# Minibinder design against KaiA

The target is the circadian clock oscillator protein KaiA from Cyanophyceae.

Target sequence: MAPARDPEQFFSSLSSAGRQDVLETLRRLYQRIVLDYFQSPPQVEAQVDAFVQLAYRLDLPVSRILEIHMELMADISKQLKLEHRSEDILLDYRLTLIDVMANLCETYRRATRQVLGYTAEETR

Starting binder: DDDDDDDDADDLRKAVKALLKLLEEFIKEYGLDDDLLDEIEEFVKEFKDEDADKPDTFYDILKAFVEALASPSARGRGKPPEKFIKRFRSRFFA

All structures and outcomes here come from computational prediction, and none has been confirmed by experiment.

## 1. D11K, K83Y, F92L

These mutations leave predicted binding about the same. In binder helix 1, K11 turns a like-charge approach to target D59 into a salt bridge but gives up the bridge to target R5. In helix 4, Y83 moves from target F38 to Y37, P41 and V44, while the smaller L92 retains only target E106. Gains and losses may cancel, and the starting binder remains the working design.

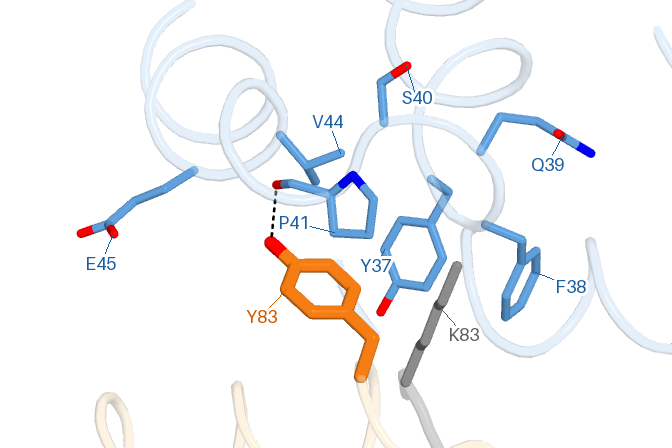
K83Y near target Y37, P41 and V44, with the old side chain gray, the new one orange and target residues blue. In every panel, a dashed line is a polar contact in that particular model; a bond that most other predictions lack is treated as absent in the text.

## 2. A18I, L22Q, F92L

Computed binding holds steady. The larger I18 reaches target V62 and M101, which alanine only grazes. Q22 trades contact with target M101 for a hydrogen bond to R94. L92 has no lasting contact here, a hint that the ring of binder F92 is dispensable.

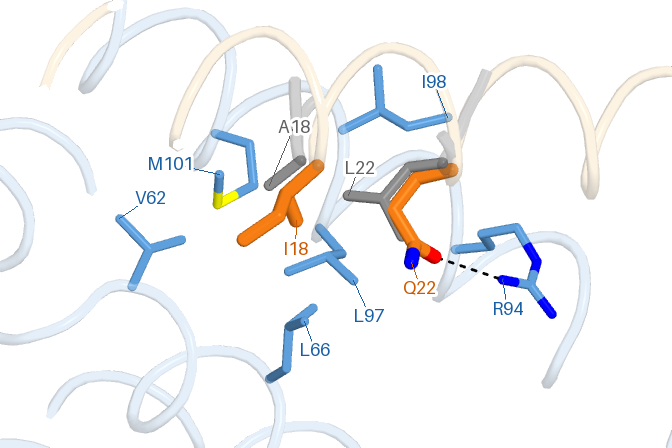
L22Q and A18I beside target V62, R94, L97 and M101.

## 3. D8K, Y59R, K83N

This variant is level with the working design by the score. K8 leaves target R5 for the nonpolar A111 and V115, and binder D4 takes over the salt bridge. R59 in helix 3 pairs with target E106 but sits near the like-charged R109, which may offset that attraction. N83 nearly loses target F38.

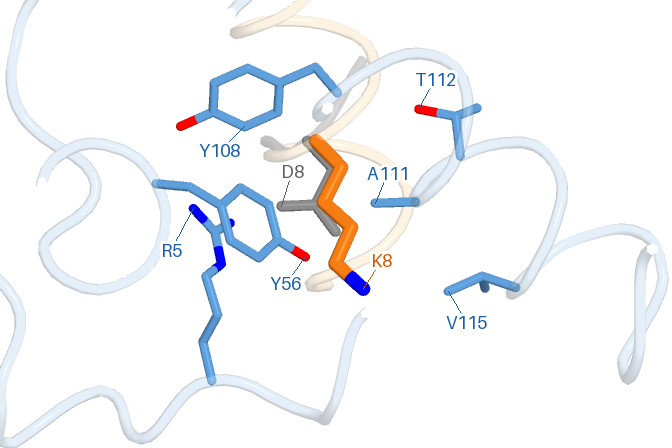
D8K among target R5, A111 and V115.

## 4. D53W, F58Q, F92Y

No real change in affinity is expected. W53, in a binder loop, finds no steady partner, and Q58 gives up the ring's contact with target C105. Y92 adds hydrogen bonds to the backbone of target A102 and N103, while binder R91 loses its own bond to N103.

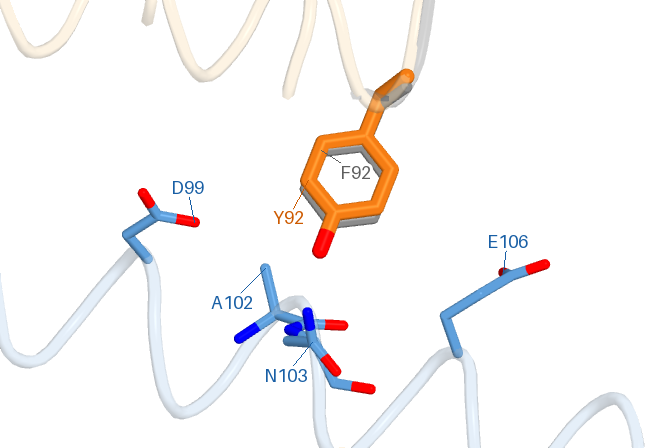
F92Y next to target A102, N103 and E106.

## 5. L19I, A52P, R91P

This combination is predicted to impair binding severely, leaving no reliable model of the complex. In the working design, L19 lies against target I98, M101, A102 and C105, R91 bonds to target D49 and N103, and A52 sits in a loop without a steady contact. Proline removes R91's polar group and may distort helix 4, but the mutations cannot be separated.

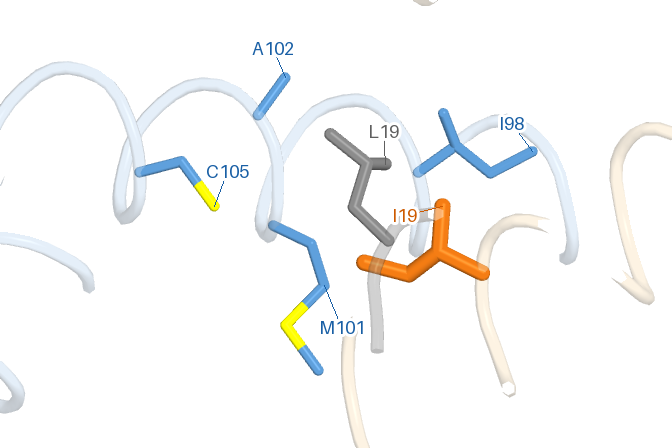
L19I with target I98, M101, A102 and C105.

## 6. D8E, F58E, R87K

Computed binding goes down sharply, and the binder's placement becomes uncertain. E8 and K87 preserve charge but alter the reach of side chains that pair with target R5 and D99, respectively. E58 puts a charge where a ring meets target C105. Since neutral glutamine is tolerated there in variant 4, that charge is a plausible cause.

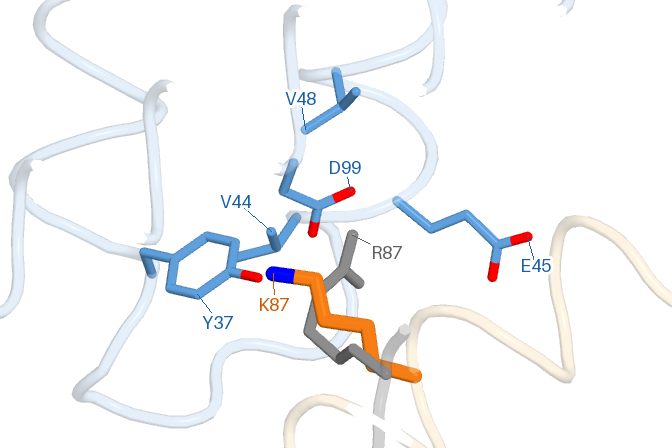
R87K near target Y37, V44 and D99, with the variant laid onto the working design's pose.

## 7. D5N, L12S, F92M

By the score, this variant ties the working design. Neither D5 nor N5 holds on to the target. The small S12 keeps target Y108 and loses R109, while binder A15 picks up Y108. M92 touches only target A102, again suggesting that position 92 is permissive.

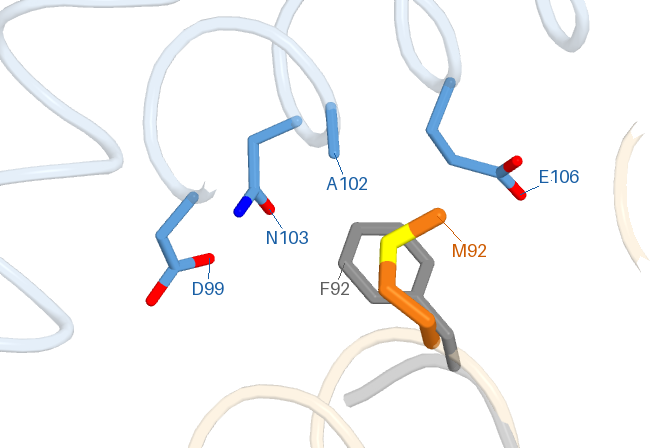
F92M facing target A102, N103 and E106.

## 8. L12E, L23F, F84I

These mutations are expected to hurt badly, and no dependable complex emerges. E12 brings a charge to a leucine site against target Y108 and R109, and F23 adds bulk beside target I98. I84 removes a ring that spans target Y37, L95, I98 and D99. Any of these could disturb the fit.

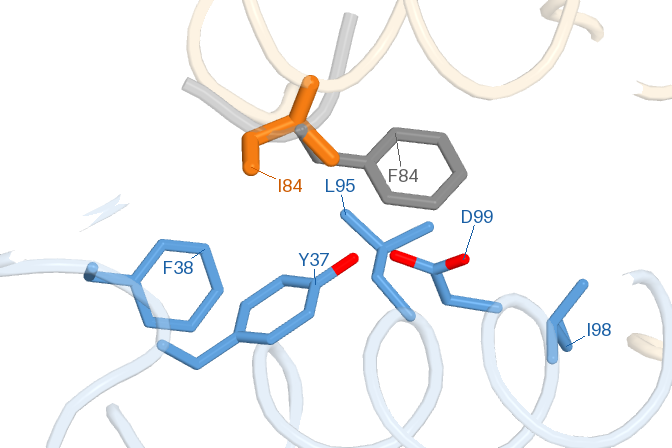
F84I surrounded by target Y37, L95, I98 and D99.

## 9. E25Y, F84L, F88E

A large reduction in affinity is expected, with the binding mode unresolved. Y25 cannot form E25's salt bridge to target R94, and L84 again removes the ring. E88 places an acid where phenylalanine touches target D99 and A102, so repulsion from D99 may contribute.

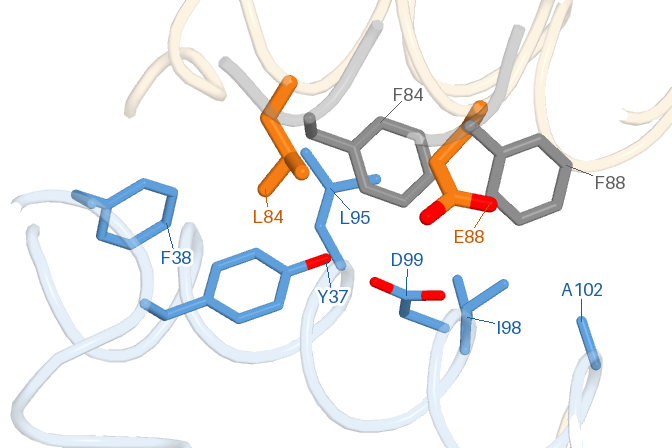
F84L and F88E near target Y37, L95, D99 and A102.

## 10. D5Q, F26V, L69Y

This variant is inferior by the score. F26 in helix 1 covers target L91, L95 and I98, whereas the short V26 only brushes R94 and I98. Y69 in helix 3 gains contact with target L95, and Q5 has no steady partner. Uncovering this hydrophobic patch is the likeliest cost.

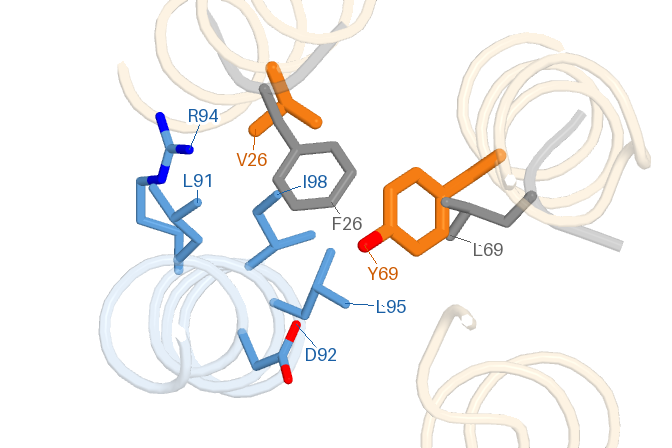
F26V and L69Y around target L91, R94, L95 and I98.

## 11. D8L, D11M, K83I

Together these are predicted to improve binding, and the variant becomes the working design. L8 settles against target Y56, Y108 and A111, and its backbone hydrogen-bonds to T112. M11 keeps target Y108 and removes an acid near D59. Both lose salt bridges to target R5, but binder D7 supplies one. I83 stays on target F38 without lysine's hydrogen bond. Nonpolar side chains seem to suit these surfaces, though no single mutation can be credited.

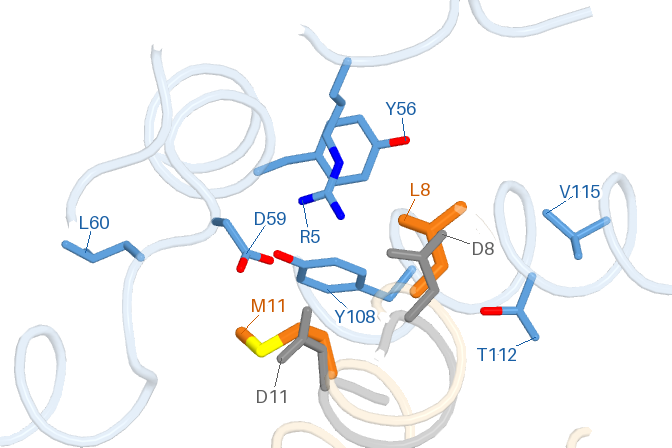
D8L and D11M beside target R5, Y56, D59 and Y108.

## 12. P55N, I83M, F88W

Predicted binding stays level with the new working design. M83 extends to target P41 and the larger W88 reaches target I98. Meanwhile N55 loses proline's contact with target R109, and binder F58 slips off C105. The extra coverage in helix 4 brings no net benefit.

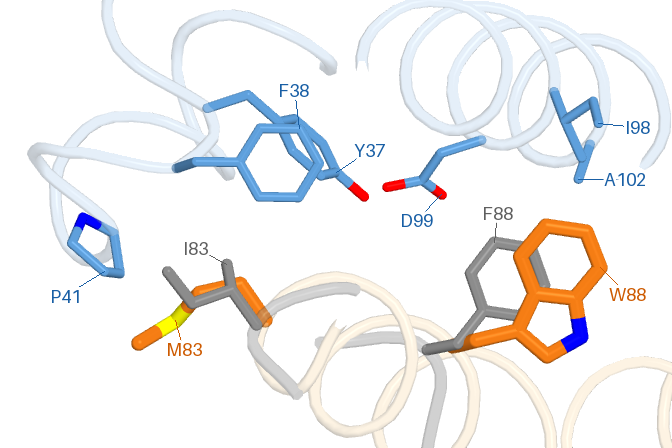
F88W and I83M with target F38, P41, I98, D99 and A102.

## 13. D4Y, L8F, L19I

Computed binding goes down. Y4 reaches target V115, and F8 spreads onto target R5 and V115, but binder D7 loses its bridge to R5. I19, which branches closer to the backbone than leucine, no longer reaches target I98. These losses may outweigh the added aromatic contact.

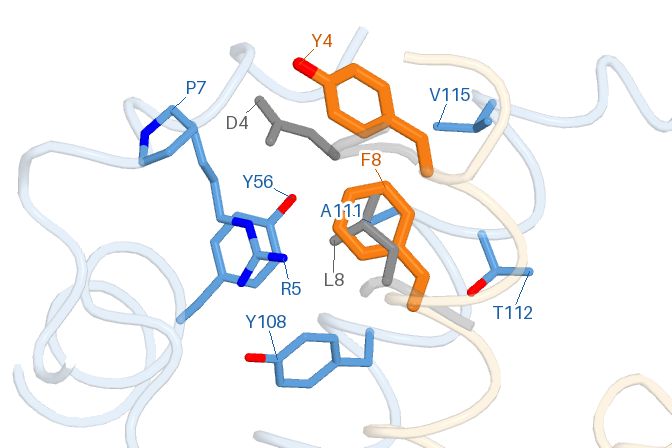
L8F and D4Y near target R5, Y56, Y108 and V115.

## 14. A15E, L22Y, R87M

These mutations are expected to reduce affinity. E15 pushes a charge against target V62, L104 and Y108, a largely nonpolar setting. Y22 gains a hydrogen bond to target R94 but leaves L66 and M101. M87 keeps target Y37 and V44 while forfeiting the salt bridges to E45 and D99. Burying the acid may be costly, though its effect is not isolated.

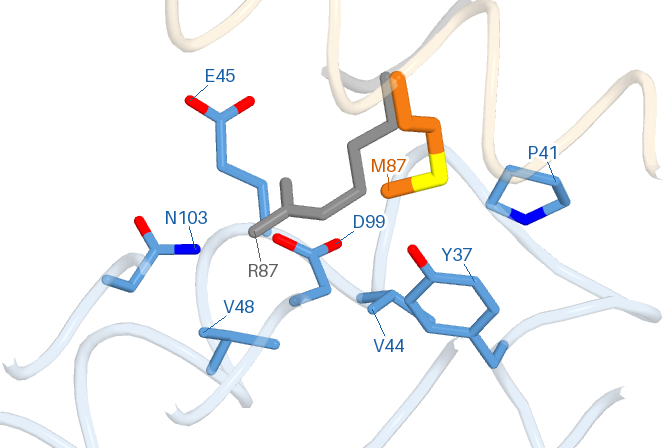
R87M among target Y37, V44, E45 and D99.

## 15. V16A, L19I, R87M

The variant is predicted to impair binding. A16 is nearly too short to reach target C105, I19 again loses target I98, and M87 again lacks the salt bridges. Binder F84 also comes away from I98. Every variant carrying L19I fares worse, which suggests that leucine's shape matters, although it never changes alone.

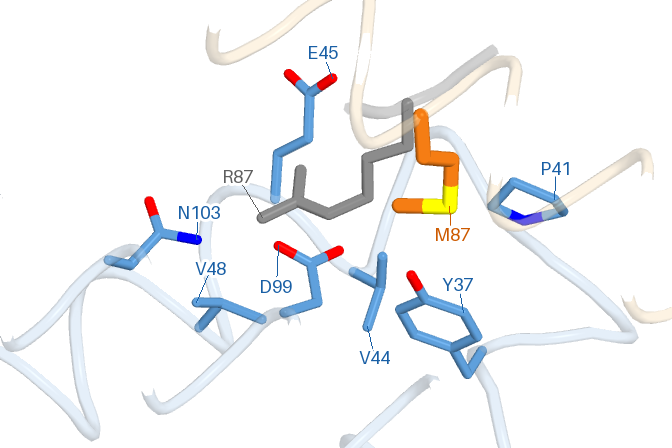
R87M beside target Y37, P41, V44 and D99.

## 16. L8Q, V16Y, F26M

Computed binding is essentially unchanged. Q8 only skims the target patch around Y108 and A111, and Y16 keeps target C105. Unlike valine in variant 10, the long M26 covers target L91, R94, L95 and I98, so hydrophobic reach may matter more here than a ring. The contacts do not explain why loosening position 8 costs so little.

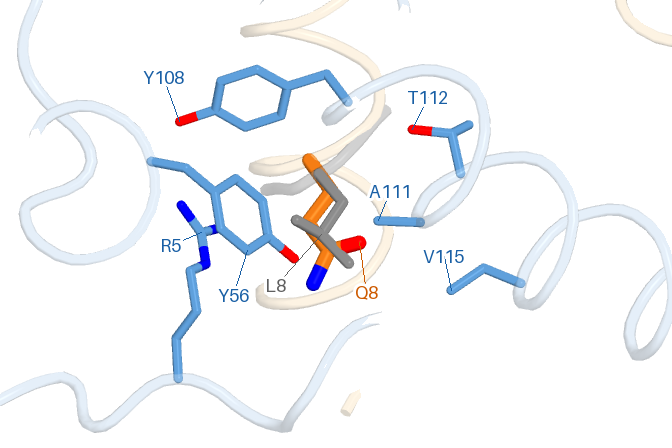
L8Q near target Y56, Y108, A111 and T112.

## 17. D5L, I27A, F88M

This variant is superior by the score and becomes the working design. L5 extends from target V115 to L116, a nonpolar pair that should suit leucine better than aspartate. M88 keeps target D99 but loses A102, and position 27 has no steady target contact before or after. Binder A15, L22 and I83 gain target C105, I98 and Y37, respectively, so the benefit may be spread across the interface.

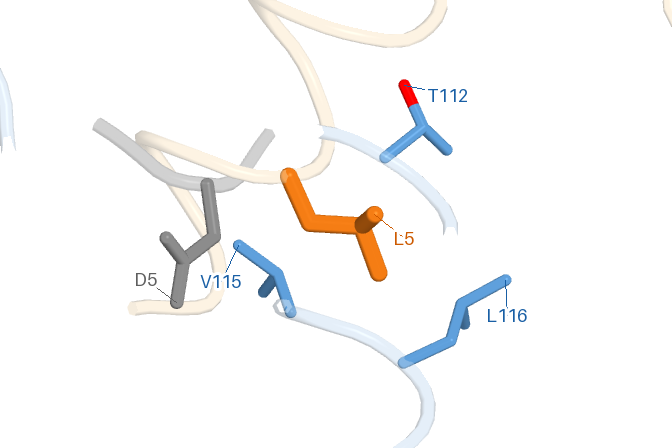
D5L alongside target T112, V115 and L116.

## 18. L22Q, F58Y, R87Y

These mutations are expected neither to help nor to hurt. Q22 again exchanges target M101 for a hydrogen bond to R94. Y58 keeps target C105 and adds hydrogen bonds to E106. Y87 retains target Y37 and V44 without the bridge to D99, so that bridge appears dispensable in this combination.

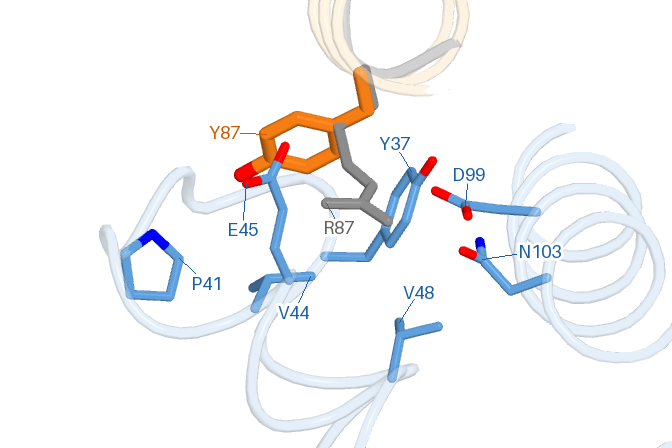
R87Y facing target Y37, V44 and D99.

## 19. L5I, F84N, M88Y

Affinity is expected to fall. I5 keeps target V115 and L116 and adds T112. The small, polar N84 hydrogen-bonds to target Y37 but loses I98 and D99. Y88 touches both and bonds to the backbone of target L95 and D99, yet apparently cannot make up for the missing F84 ring.

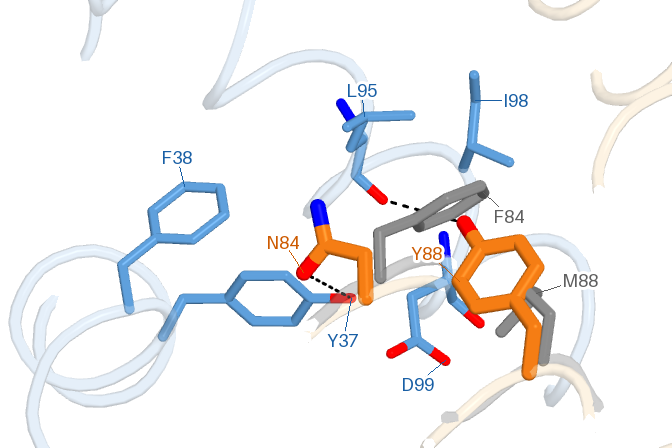
F84N and M88Y with target Y37, F38, L95, I98 and D99.

## Final design

Variant 17 is the best design overall, carrying D5L, D8L, D11M, I27A, K83I and F88M. Its interface is modelled with confidence and is predicted to bind better than that of the starting binder.

Final sequence: DDDDLDDLADMLRKAVKALLKLLEEFAKEYGLDDDLLDEIEEFVKEFKDEDADKPDTFYDILKAFVEALASPSARGRGKPPEIFIKRMRSRFFA

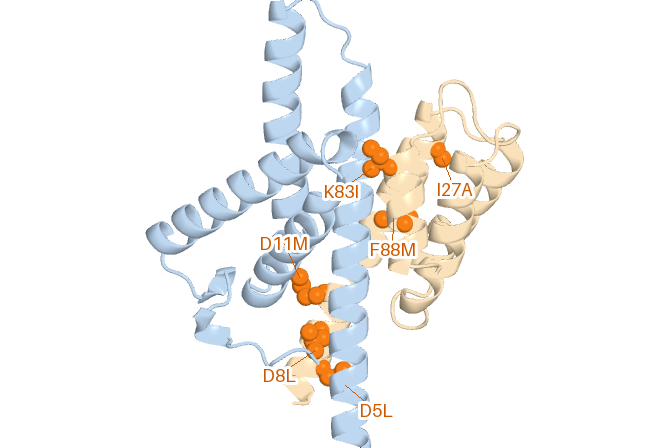
The final complex, with the target pale blue, the binder pale orange and side chains that differ from the start as orange spheres.

## What KaiA wants from a binder

The predictions favor hydrophobic coverage of the target helix running from L91 to L116. Binder L19, L22, L23, F26, F65 and F84 gather around target I98, while L12, V16 and F58 cover C105. The best-supported choices are leucine at 19 and phenylalanine at 84, since every variant replacing either fares worse, always alongside other mutations. Position 26 appears to need a large nonpolar side chain such as phenylalanine or methionine.

At the edges, both predicted gains replace charged residues with nonpolar ones: leucine at 5 and 8 and methionine at 11 toward target Y108, A111, V115 and L116, and isoleucine at 83 toward target Y37 and F38. The final model retains salt bridges from binder D7, E29 and R87 to target R5, R94 and D99, respectively. Position 87 can also take tyrosine, and position 92 accepts leucine, methionine or tyrosine.

The predictions disfavor variants with glutamate at binder positions 12, 15, 58 or 88, proline within helix 4, or smaller side chains at 16 and 84, as well as valine at 26. Extra bulk or added hydrogen bonds do not reliably improve computed binding.